Shaping a helical minibinder against a bacterial YbhB/YbcL protein

A tryptophan on a strand, surrounded by loops bearing both nonpolar and charged side chains, marked the binding site on the target, a bacterial Raf kinase inhibitor-like protein of the YbhB/YbcL family.

Target sequence: MAITITSTVFIEGSMVPQEYTCDGEDISPPLAWSGVPDGTKSLALICDDPDAPMGTWVHWVLFNIPAHIMELPAKIPPEKIIQNGAKHGINDFRKFGYGGPCPPGGTHRYYFKLYALDTEINLEAGITKAQLLKTIEGHILAEGQLMGRYSR

Starting binder sequence: MKIIFKTKEDYKDFYILYYHVIKAEKYFKKKNKKLYKIFKKIRKFFKRQFKNAKKQYKKKGFR

Computed backbone of the complex, before any changes:
Amino acid sequence: MAITITSTVFIEGSMVPQEYTCDGEDISPPLAWSGVPDGTKSLALICDDPDAPMGTWVHWVLFNIPAHIMELPAKIPPEKIIQNGAKHGINDFRKFGYGGPCPPGGTHRYYFKLYALDTEINLEAGITKAQLLKTIEGHILAEGQLMGRYSR
Amino acid sequence: MKIIFKTKEDYKDFYILYYHVIKAEKYFKKKNKKLYKIFKKIRKFFKRQFKNAKKQYKKKGFR
């Protein structure tokens, strides 16, 4: 099952605008999606960079997005629980919320991955990507991704 | 000066610090020229350390 996830500020494979990176305001980009299947109880979102020299670097962990939500605006606050009730996990910068692309060299790929789940996640804010993925194993109804590039 | 990372966690800490130095440099660019120049120098130092760490990783690995 496939979710289509897009942004109004970059397209699949294109460069992430500087505003959403460490070279700008470092705010989360706006995202929108479609194709969420019937039976979805919540959504989870992970942004990560597989091209980091020491292995995948996690930029954003967000879970329990309500099933009826079909978009996120830019500049999601880095709070434990955001306005729509979703909860943040901890990224590899050791903070809640989004940390933008900041490659020390070369062009890196940044994947925004969205998962439609048949359950809500009964965990507190502050979980890692690894903890989230372990919890949703067997619960994924559909998924999709959007990839942006960045170099500095 | 050359920094040698003993573990992947040391490298991660250094990268997190680099991330914050970049943001500090940008923050002071139009607010305080002395601090801007200091953080620019620190950022350039970190860039050299990442080049050195890449060579170290290729030789030894952090396994």
């Amino acid at each position: 099952m496939a979710i289509t996830i897009t942004s109004t500020v970059f397209i699949e494979g294109s460069m992430v605008p500087q505003e959403y990176t460490c070279d700008g305001e470092d705010i989360s980009p706006p995202l929108a999606w479609s194709g969420v299947p019937d039976g979805t109880k919540s959504l989870a979102l992970i942004c990560d960079d597989p091209d980091a020299p020491m292995g995948t670097w996690v930029h954003w962990v967000l879970f329990n997005i309500p099933a009826h939500i079909m978009e996120l605006p830019a500049k999601i606050p880095p709070e434990k629980i955001i306005q729509n009730g979703a909860k943040h996990g901890i990224n590899d910068f050791r903070k809640f919320g989004y940390g933008g692309p900041c490659p020390p060299g070369g062009t890196h790929r940044y994947y925004f991955k969205l998962y439609a789940l048949d359950t809500e996640i009964n965990l507190e804010a502050g979980i890692t990507k690894a903890q989230l993925l372990k919890t949703i194993e067997g619960h994924i109804l559909a998924e999709g991704q959007l990839m942006g590039r960045y170099s500095r | 000066m050359k920094i040698i990372f003993k573990t992947k966690e040391d490298y991660k800490d250094f990268y997190i610090l680099y991330y914050h130095v970049i943001k500090a440099e940008k923050y002071f660019k139009k607010k305080n020229k002395k601090l801007y120049k200091i953080f620019k120098k620190i950022r350039k130092f970190f860039k050299r350390q990442f080049k050195n760490a890449k060579k170290q990783y290729k030789k030894k690995g952090f396994r």

The 63-residue binder laid its first helix across the target's Trp57 and Phe93, while its second helix reached the target's Met54 and Pro104. All structures and binding outcomes described here came from computational prediction, not from measurement. Each trial made two swaps in the parent, the best design up to that point.

The first trial made Y11M and I16F in the first helix. Tyr11 had rested on the target's Pro53 and Met54, and Ile16 on its Trp57, Phe93 and Arg94. The pair underperformed the parent in silico. Methionine preserved the tyrosine's contacts, but Phe16 lost Trp57, and the binder's Tyr15 lost Phe93. The ring may have fitted poorly where isoleucine had sat.

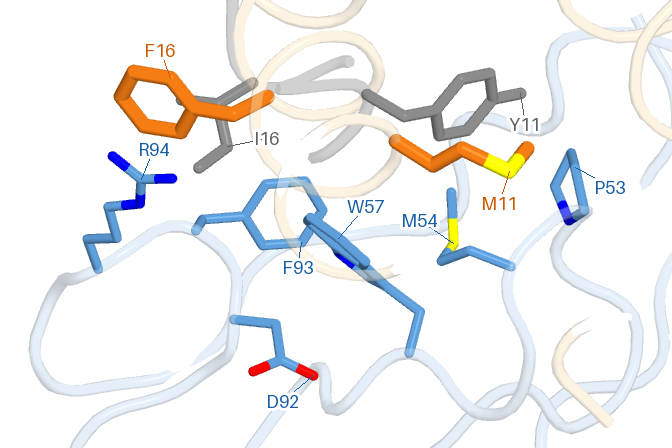
I16F and Y11M near the target's Met54, Trp57 and Phe93, with old side chains gray, new ones orange and target residues blue. Only one of the repeated predictions is pictured each time, with dashes for its possible hydrogen bonds; some don't hold up in repeat predictions, and the text doesn't count them.

The second trial combined Y11I with F62Y, in a binder loop where Phe62 had touched the target's Met54. The result was computed to be neutral, and the parent was kept. Ile11 held Met54 but not Pro53, and Tyr62 found no lasting partner, suggesting that the lost contacts were dispensable.

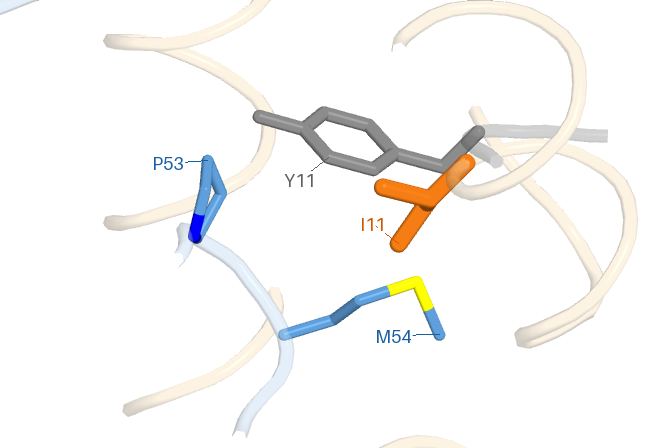
Y11I beside the target's Pro53 and Met54.

Next came K26E and Q49N. The binder's Lys26 had lain against the target's Asp23 and Gly24, hydrogen bonding to the Asp23 backbone, while Gln49 in the second helix had no stable contact. This design roughly matched the parent in silico and was set aside. Glu26 retained the packing without the hydrogen bond, so that bond apparently counted for little.

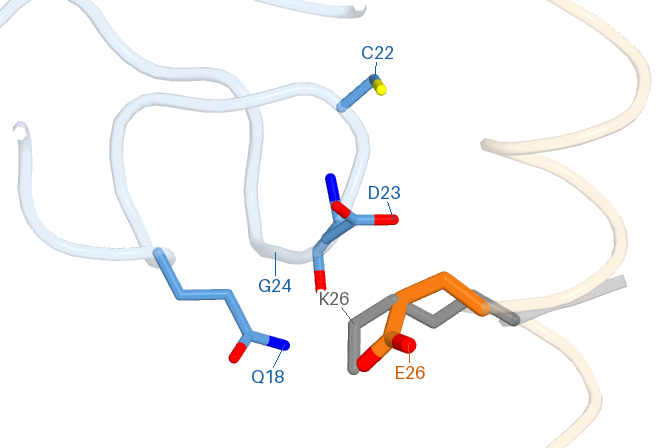
K26E beside the target's Asp23 and Gly24.

In the fourth trial, K12S and Y15N changed two residues that had covered the target's Trp57. Tyr15 had also reached its Phe93 and Pro104 and hydrogen bonded to the backbone of its Cys102. The swaps were computed to be unfavorable. Both new residues still met Trp57, but Asn15 touched nothing else, probably being too short to span the surface that the aromatic ring had covered.

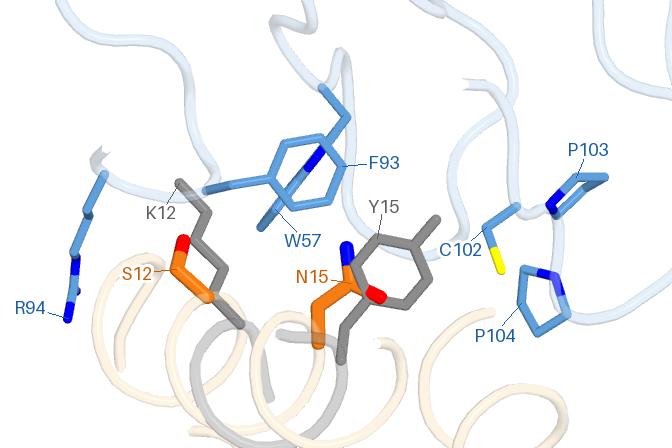
Y15N and K12S near the target's Trp57, Phe93, Cys102 and Pro104.

The fifth trial paired K26R, at the lysine beside the target's Asp23 and Gly24, with K54E, at a second-helix position lacking a regular partner. This design outperformed the parent in silico and replaced it. Arg26 hydrogen bonded to the backbones of both Asp23 and Gly24, plausibly because its broad guanidinium group could bridge neighboring carbonyls. The binder's Lys8 and Tyr15 also gained packing against the target's Met54 and Cys102, respectively. Glu54 formed no lasting contact, although its reversed charge could have contributed.

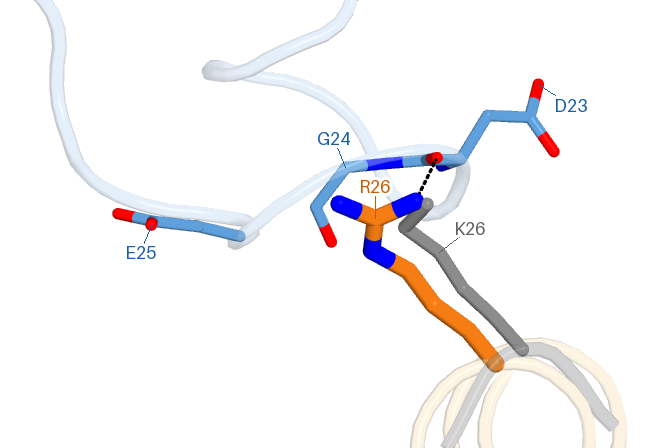
K26R beside the target's Asp23, Gly24 and Glu25.

The new parent then received K12F and Y19Q. Lys12 had leaned on the target's Trp57, while Tyr19 had nestled among its Cys22, Asp26, Phe93, Lys95 and Cys102, hydrogen bonding to Asp26. The combination was computed to be strongly unfavorable. Phe12 added the target's Met54, but Gln19 kept only Phe93 and Cys102. Losing both the tyrosine's bulk and its hydrogen bond was the likely cause.

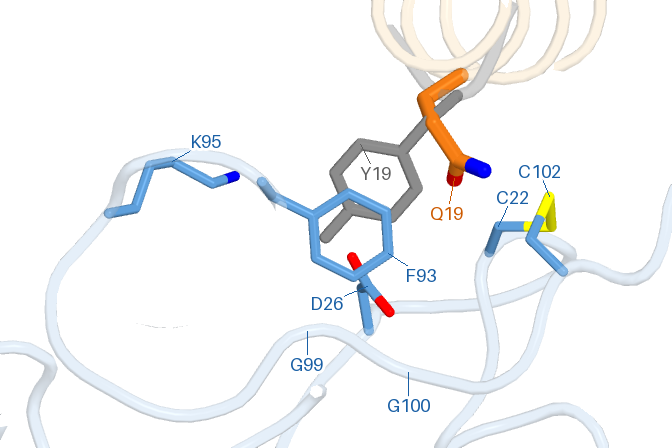
Y19Q among the target's Cys22, Asp26, Phe93, Lys95 and Cys102.

The seventh trial made I22V and F50L. The binder's Ile22 had touched the target's Cys22 and Arg152, and Phe50 in the second helix had met the target's Pro104. These swaps were computed to be favorable and were carried forward with Arg26 and Glu54. Both smaller residues kept their partners, Val22 added the target's Cys102, and the binder's Glu54 reached the target's Pro53. Trimming nonpolar bulk may have let the helices settle closer, though neither swap was tested alone.

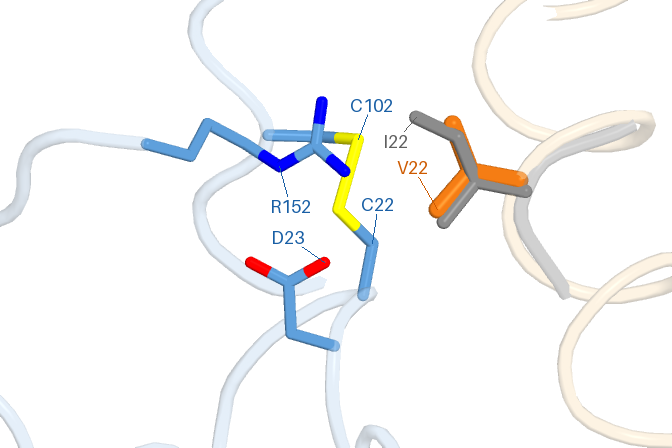
I22V near the target's Cys22, Cys102 and Arg152.

K12E and E54K followed, reversing the charges of binder residues that had touched the target's Trp57 and Pro53, respectively. The design underperformed its parent in silico. Both contacts survived, but the binder's Tyr15 lost its packing against the target's Phe93 and Cys102. Either that loosening or a less suitable arrangement of charge could have been responsible.

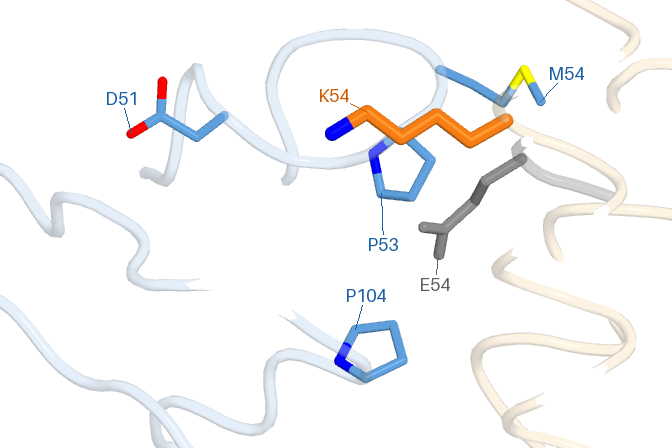
E54K near the target's Asp51, Pro53 and Met54.

The ninth trial introduced Y11K and F62L. Both aromatic residues had contacted the target's Met54, and Tyr11 its Pro53 as well. The computed effect was unfavorable. Lys11 kept only Met54, and Leu62 had no persistent contact. Similar losses had been tolerated in the second trial, so the charge at position 11, or an accompanying loss of packing by the binder's Tyr15, seemed a likelier explanation.

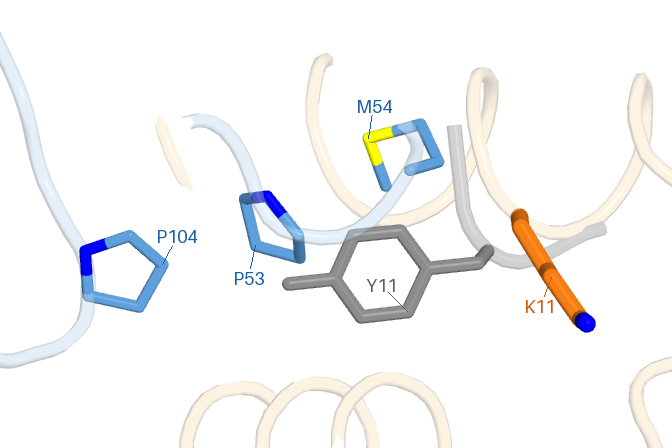
Y11K beside the target's Pro53 and Met54.

In the tenth trial, I16T altered the isoleucine lying on the target's Trp57, Phe93 and Arg94, and K23R altered a lysine that had touched the target's Cys22 and formed a salt bridge with its Asp26. In silico, the variant underperformed. Thr16 retained only Phe93, while Arg23 traded the salt bridge for hydrogen bonds to the target backbone at Cys22 and Gly24. Those bonds apparently did not repay the lost packing and charge pairing.

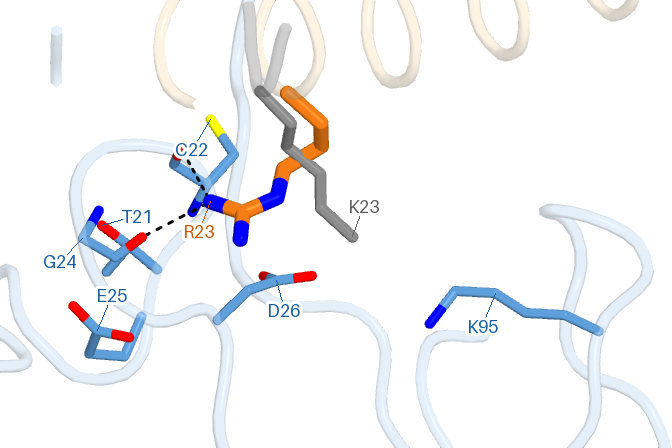
K23R near the target's Cys22, Gly24 and Asp26.

The eleventh trial made Y18F and Y19M. Tyr18 had rested on the target's Pro104 and hydrogen bonded to its Arg152, much as Tyr19 had bonded to its Asp26. This pair was computed to be unfavorable. Phe18 kept Pro104, and Met19 kept only the target's Phe93 and Cys102. The hydrogen bonds vanished with the hydroxyl groups, suggesting that nonpolar contact alone was insufficient here.

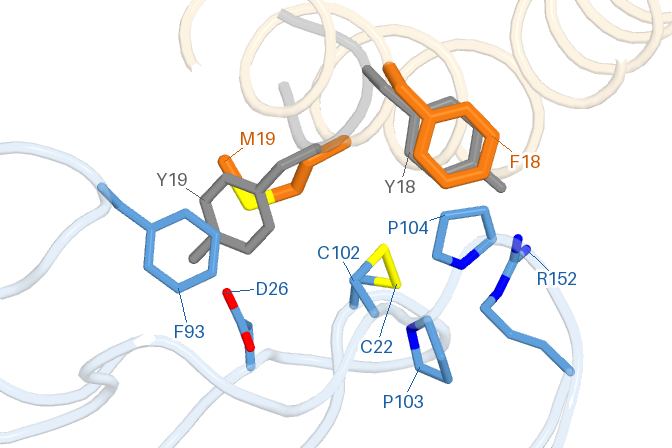
Y19M and Y18F near the target's Asp26, Phe93, Pro104 and Arg152.

E9Q and V22Q came next. Glu9 had formed a salt bridge with the target's Arg94, and Val22 had sat against its Cys22, Cys102 and Arg152. The resulting design underperformed in silico. Gln9 only grazed Arg94, while Gln22 lost Cys102 but hydrogen bonded to the target's Asp23, Arg152 and Cys22 backbone. Polar groups must shed water to form such bonds, so the gain may have been too small to offset the missing salt bridge and nonpolar contact.

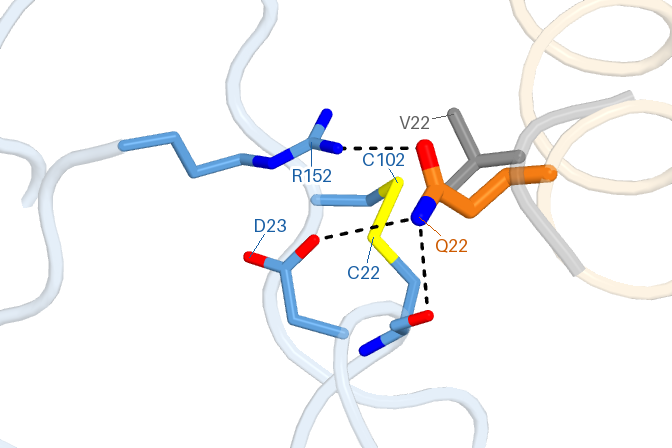
V22Q among the target's Cys22, Asp23, Cys102 and Arg152.

The thirteenth trial made Y15H and I16S, at neighbors that had both covered the target's Trp57 and Phe93. It underperformed the parent in silico by a wide margin. Ser16 still touched both rings but lost the target's Arg94, and His15 retained only Trp57, giving up the bond to the target's Cys102 backbone. Smaller, more polar residues side by side probably left the aromatic center of the site poorly covered.

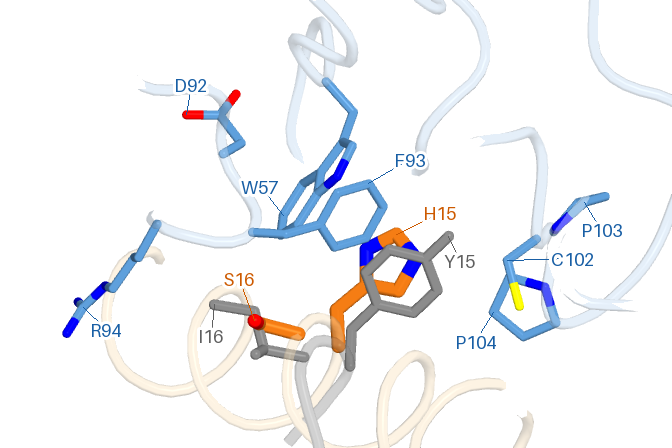
Y15H and I16S near the target's Trp57, Phe93, Arg94 and Cys102.

The fourteenth trial joined I16L to A53Y. Ile16 had contacted the target's Trp57, Phe93 and Arg94, while Ala53 in the second helix had just brushed its Met54. Together the swaps were computed to be unfavorable. Leu16 kept the same partners and Tyr53 settled against Met54, but the binder's Tyr15 lost the target's Phe93 and Cys102, hydrogen bond included. Either new shape might have nudged that tyrosine out of place.

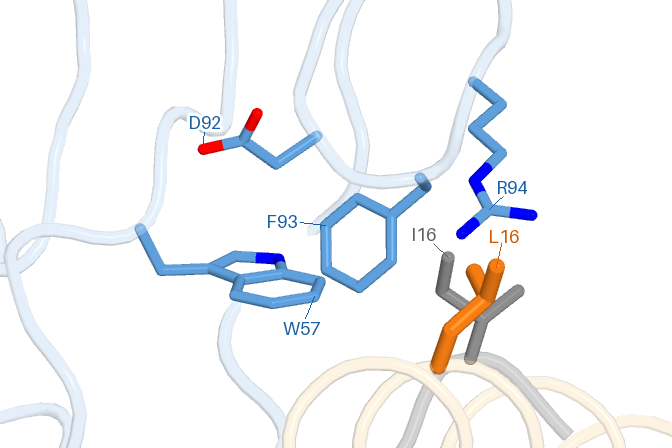
I16L beside the target's Trp57, Phe93 and Arg94.

With Y18W and Y57V, the fifteenth trial replaced one tyrosine facing the target's Pro104 and Arg152 and another, in the second helix, facing its Met54. The design underperformed in silico. Trp18 kept both neighbors and hydrogen bonded to the target's Cys102 backbone instead of Arg152, while the binder's Tyr15 lost its own bond to that backbone. Val57 left Met54 and scarcely reached the target's Pro53. The large indole may have competed with Tyr15 for space.

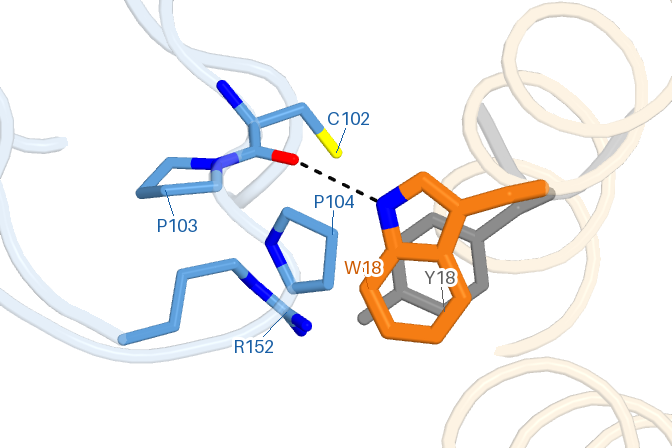
Y18W near the target's Cys102, Pro104 and Arg152.

The sixteenth trial made Y18L and V22M, at positions that had both engaged the target's Arg152. The outcome was computed to be unfavorable. Leu18 kept the target's Pro104 but could not hydrogen bond to Arg152, and Met22 exchanged the target's Cys22 for Pro104. The binder's Tyr15 again lost its backbone bond. These losses seemingly outweighed a new salt bridge from the binder's Lys12 to the target's Asp92.

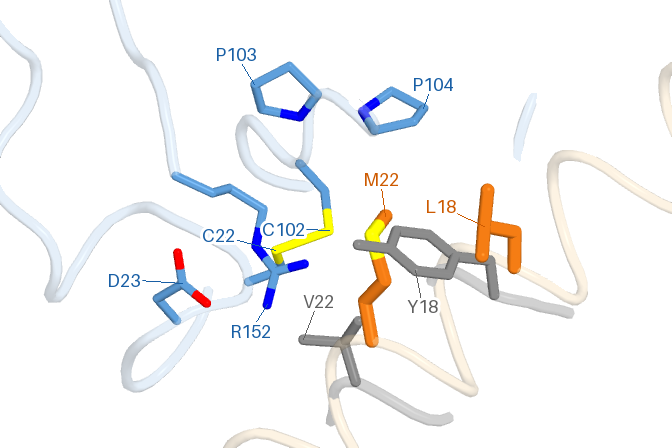
V22M and Y18L near the target's Cys22, Cys102, Pro104 and Arg152.

Y11Q and I16V then changed the tyrosine on the target's Pro53 and Met54 and the isoleucine on its Trp57, Phe93 and Arg94. This variant underperformed the parent in silico. Gln11 lost Pro53, Val16 lost Arg94, and the binder's Tyr57 and Phe62 both came away from Met54. A polar residue at position 11 may have unsettled the nonpolar cluster around that methionine, though the shorter valine could also have mattered.

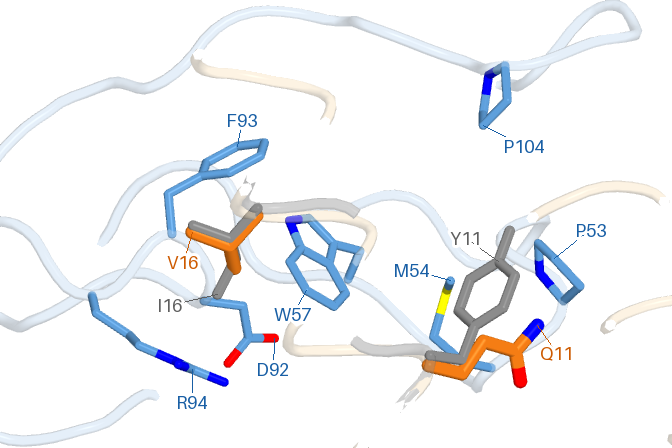
I16V and Y11Q near the target's Pro53, Met54, Trp57 and Phe93.

The eighteenth trial combined Y19N, at the tyrosine bonded to the target's Asp26, with L50F, which returned phenylalanine to the position against its Pro104. The pair was computed to be unfavorable. Phe50 added the target's Pro53, but Asn19 touched only its Phe93 and Cys102. Like glutamine and methionine before it, asparagine appeared unable to reproduce the tyrosine's reach.

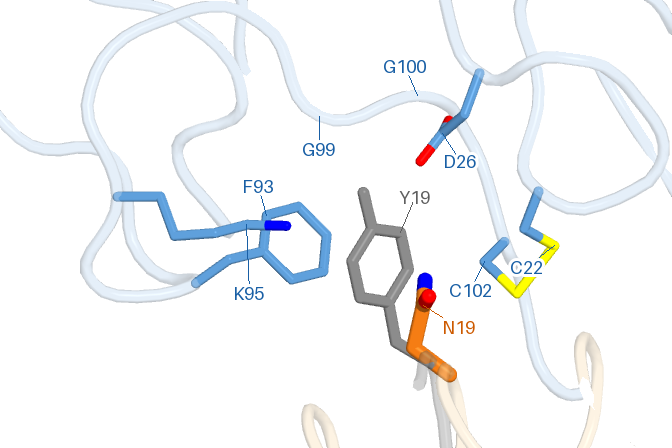
Y19N among the target's Cys22, Asp26, Phe93 and Cys102.

The nineteenth trial made V22D and Y57L. Val22 had fitted against the target's Cys22, Cys102 and Arg152, and Tyr57 against its Met54. In silico, the design underperformed severely. Leu57 kept Met54, while Asp22 formed a salt bridge with Arg152 but left both cysteines, and the binder's Tyr19 lost the target's Cys22 and Lys95. A carboxylate in this partly nonpolar spot probably cost more than the charge pair returned.

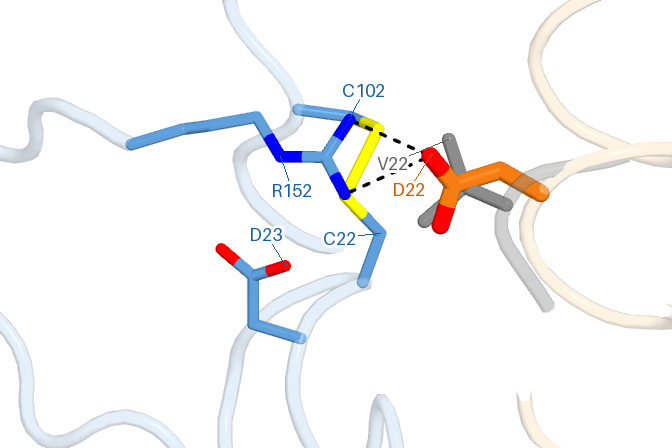
V22D near the target's Cys22, Asp23, Cys102 and Arg152.

The best design overall came from the seventh trial and carried I22V, K26R, F50L and K54E. It far outperformed the starting binder in silico, and its interface was predicted with confidence.

Final binder sequence: MKIIFKTKEDYKDFYILYYHVVKAERYFKKKNKKLYKIFKKIRKFFKRQLKNAEKQYKKKGFR

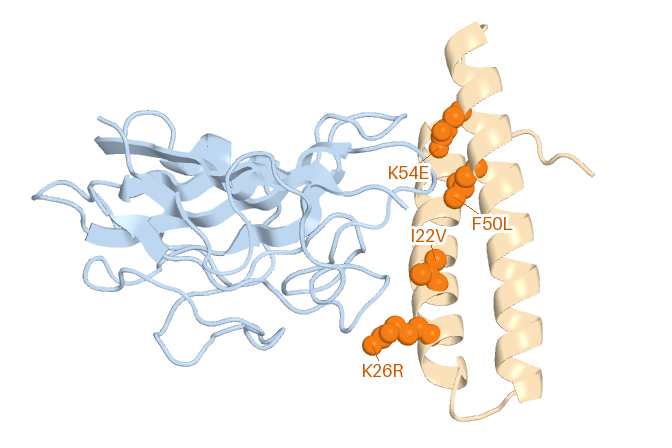
The final complex, with the target pale blue, the binder pale orange and side chains that differ from the start as orange spheres.

The predictions favored a binder whose first helix carried the interface through Tyr15, Ile16, Tyr18 and Tyr19. Isoleucine covered the target's Trp57 and Phe93, while the tyrosines combined ring packing with hydrogen bonds to the target's Cys102 backbone, Arg152 and Asp26, respectively. Every design that changed one of these four underperformed, although the paired swaps left individual contributions uncertain. Around them, the best design kept Glu9 and Asp13 opposite the target's Arg94, and Lys23 opposite its Asp26.

At the margins, the predictions favored compact nonpolar side chains at binder positions 22 and 50, arginine at 26 together with glutamate at 54, and an aromatic or nonpolar residue at 11 beside the target's Met54. They disfavored smaller polar residues in the central positions, polar or charged ones at 11 and 22, and new hydrogen bonds or salt bridges gained at the expense of the existing packing.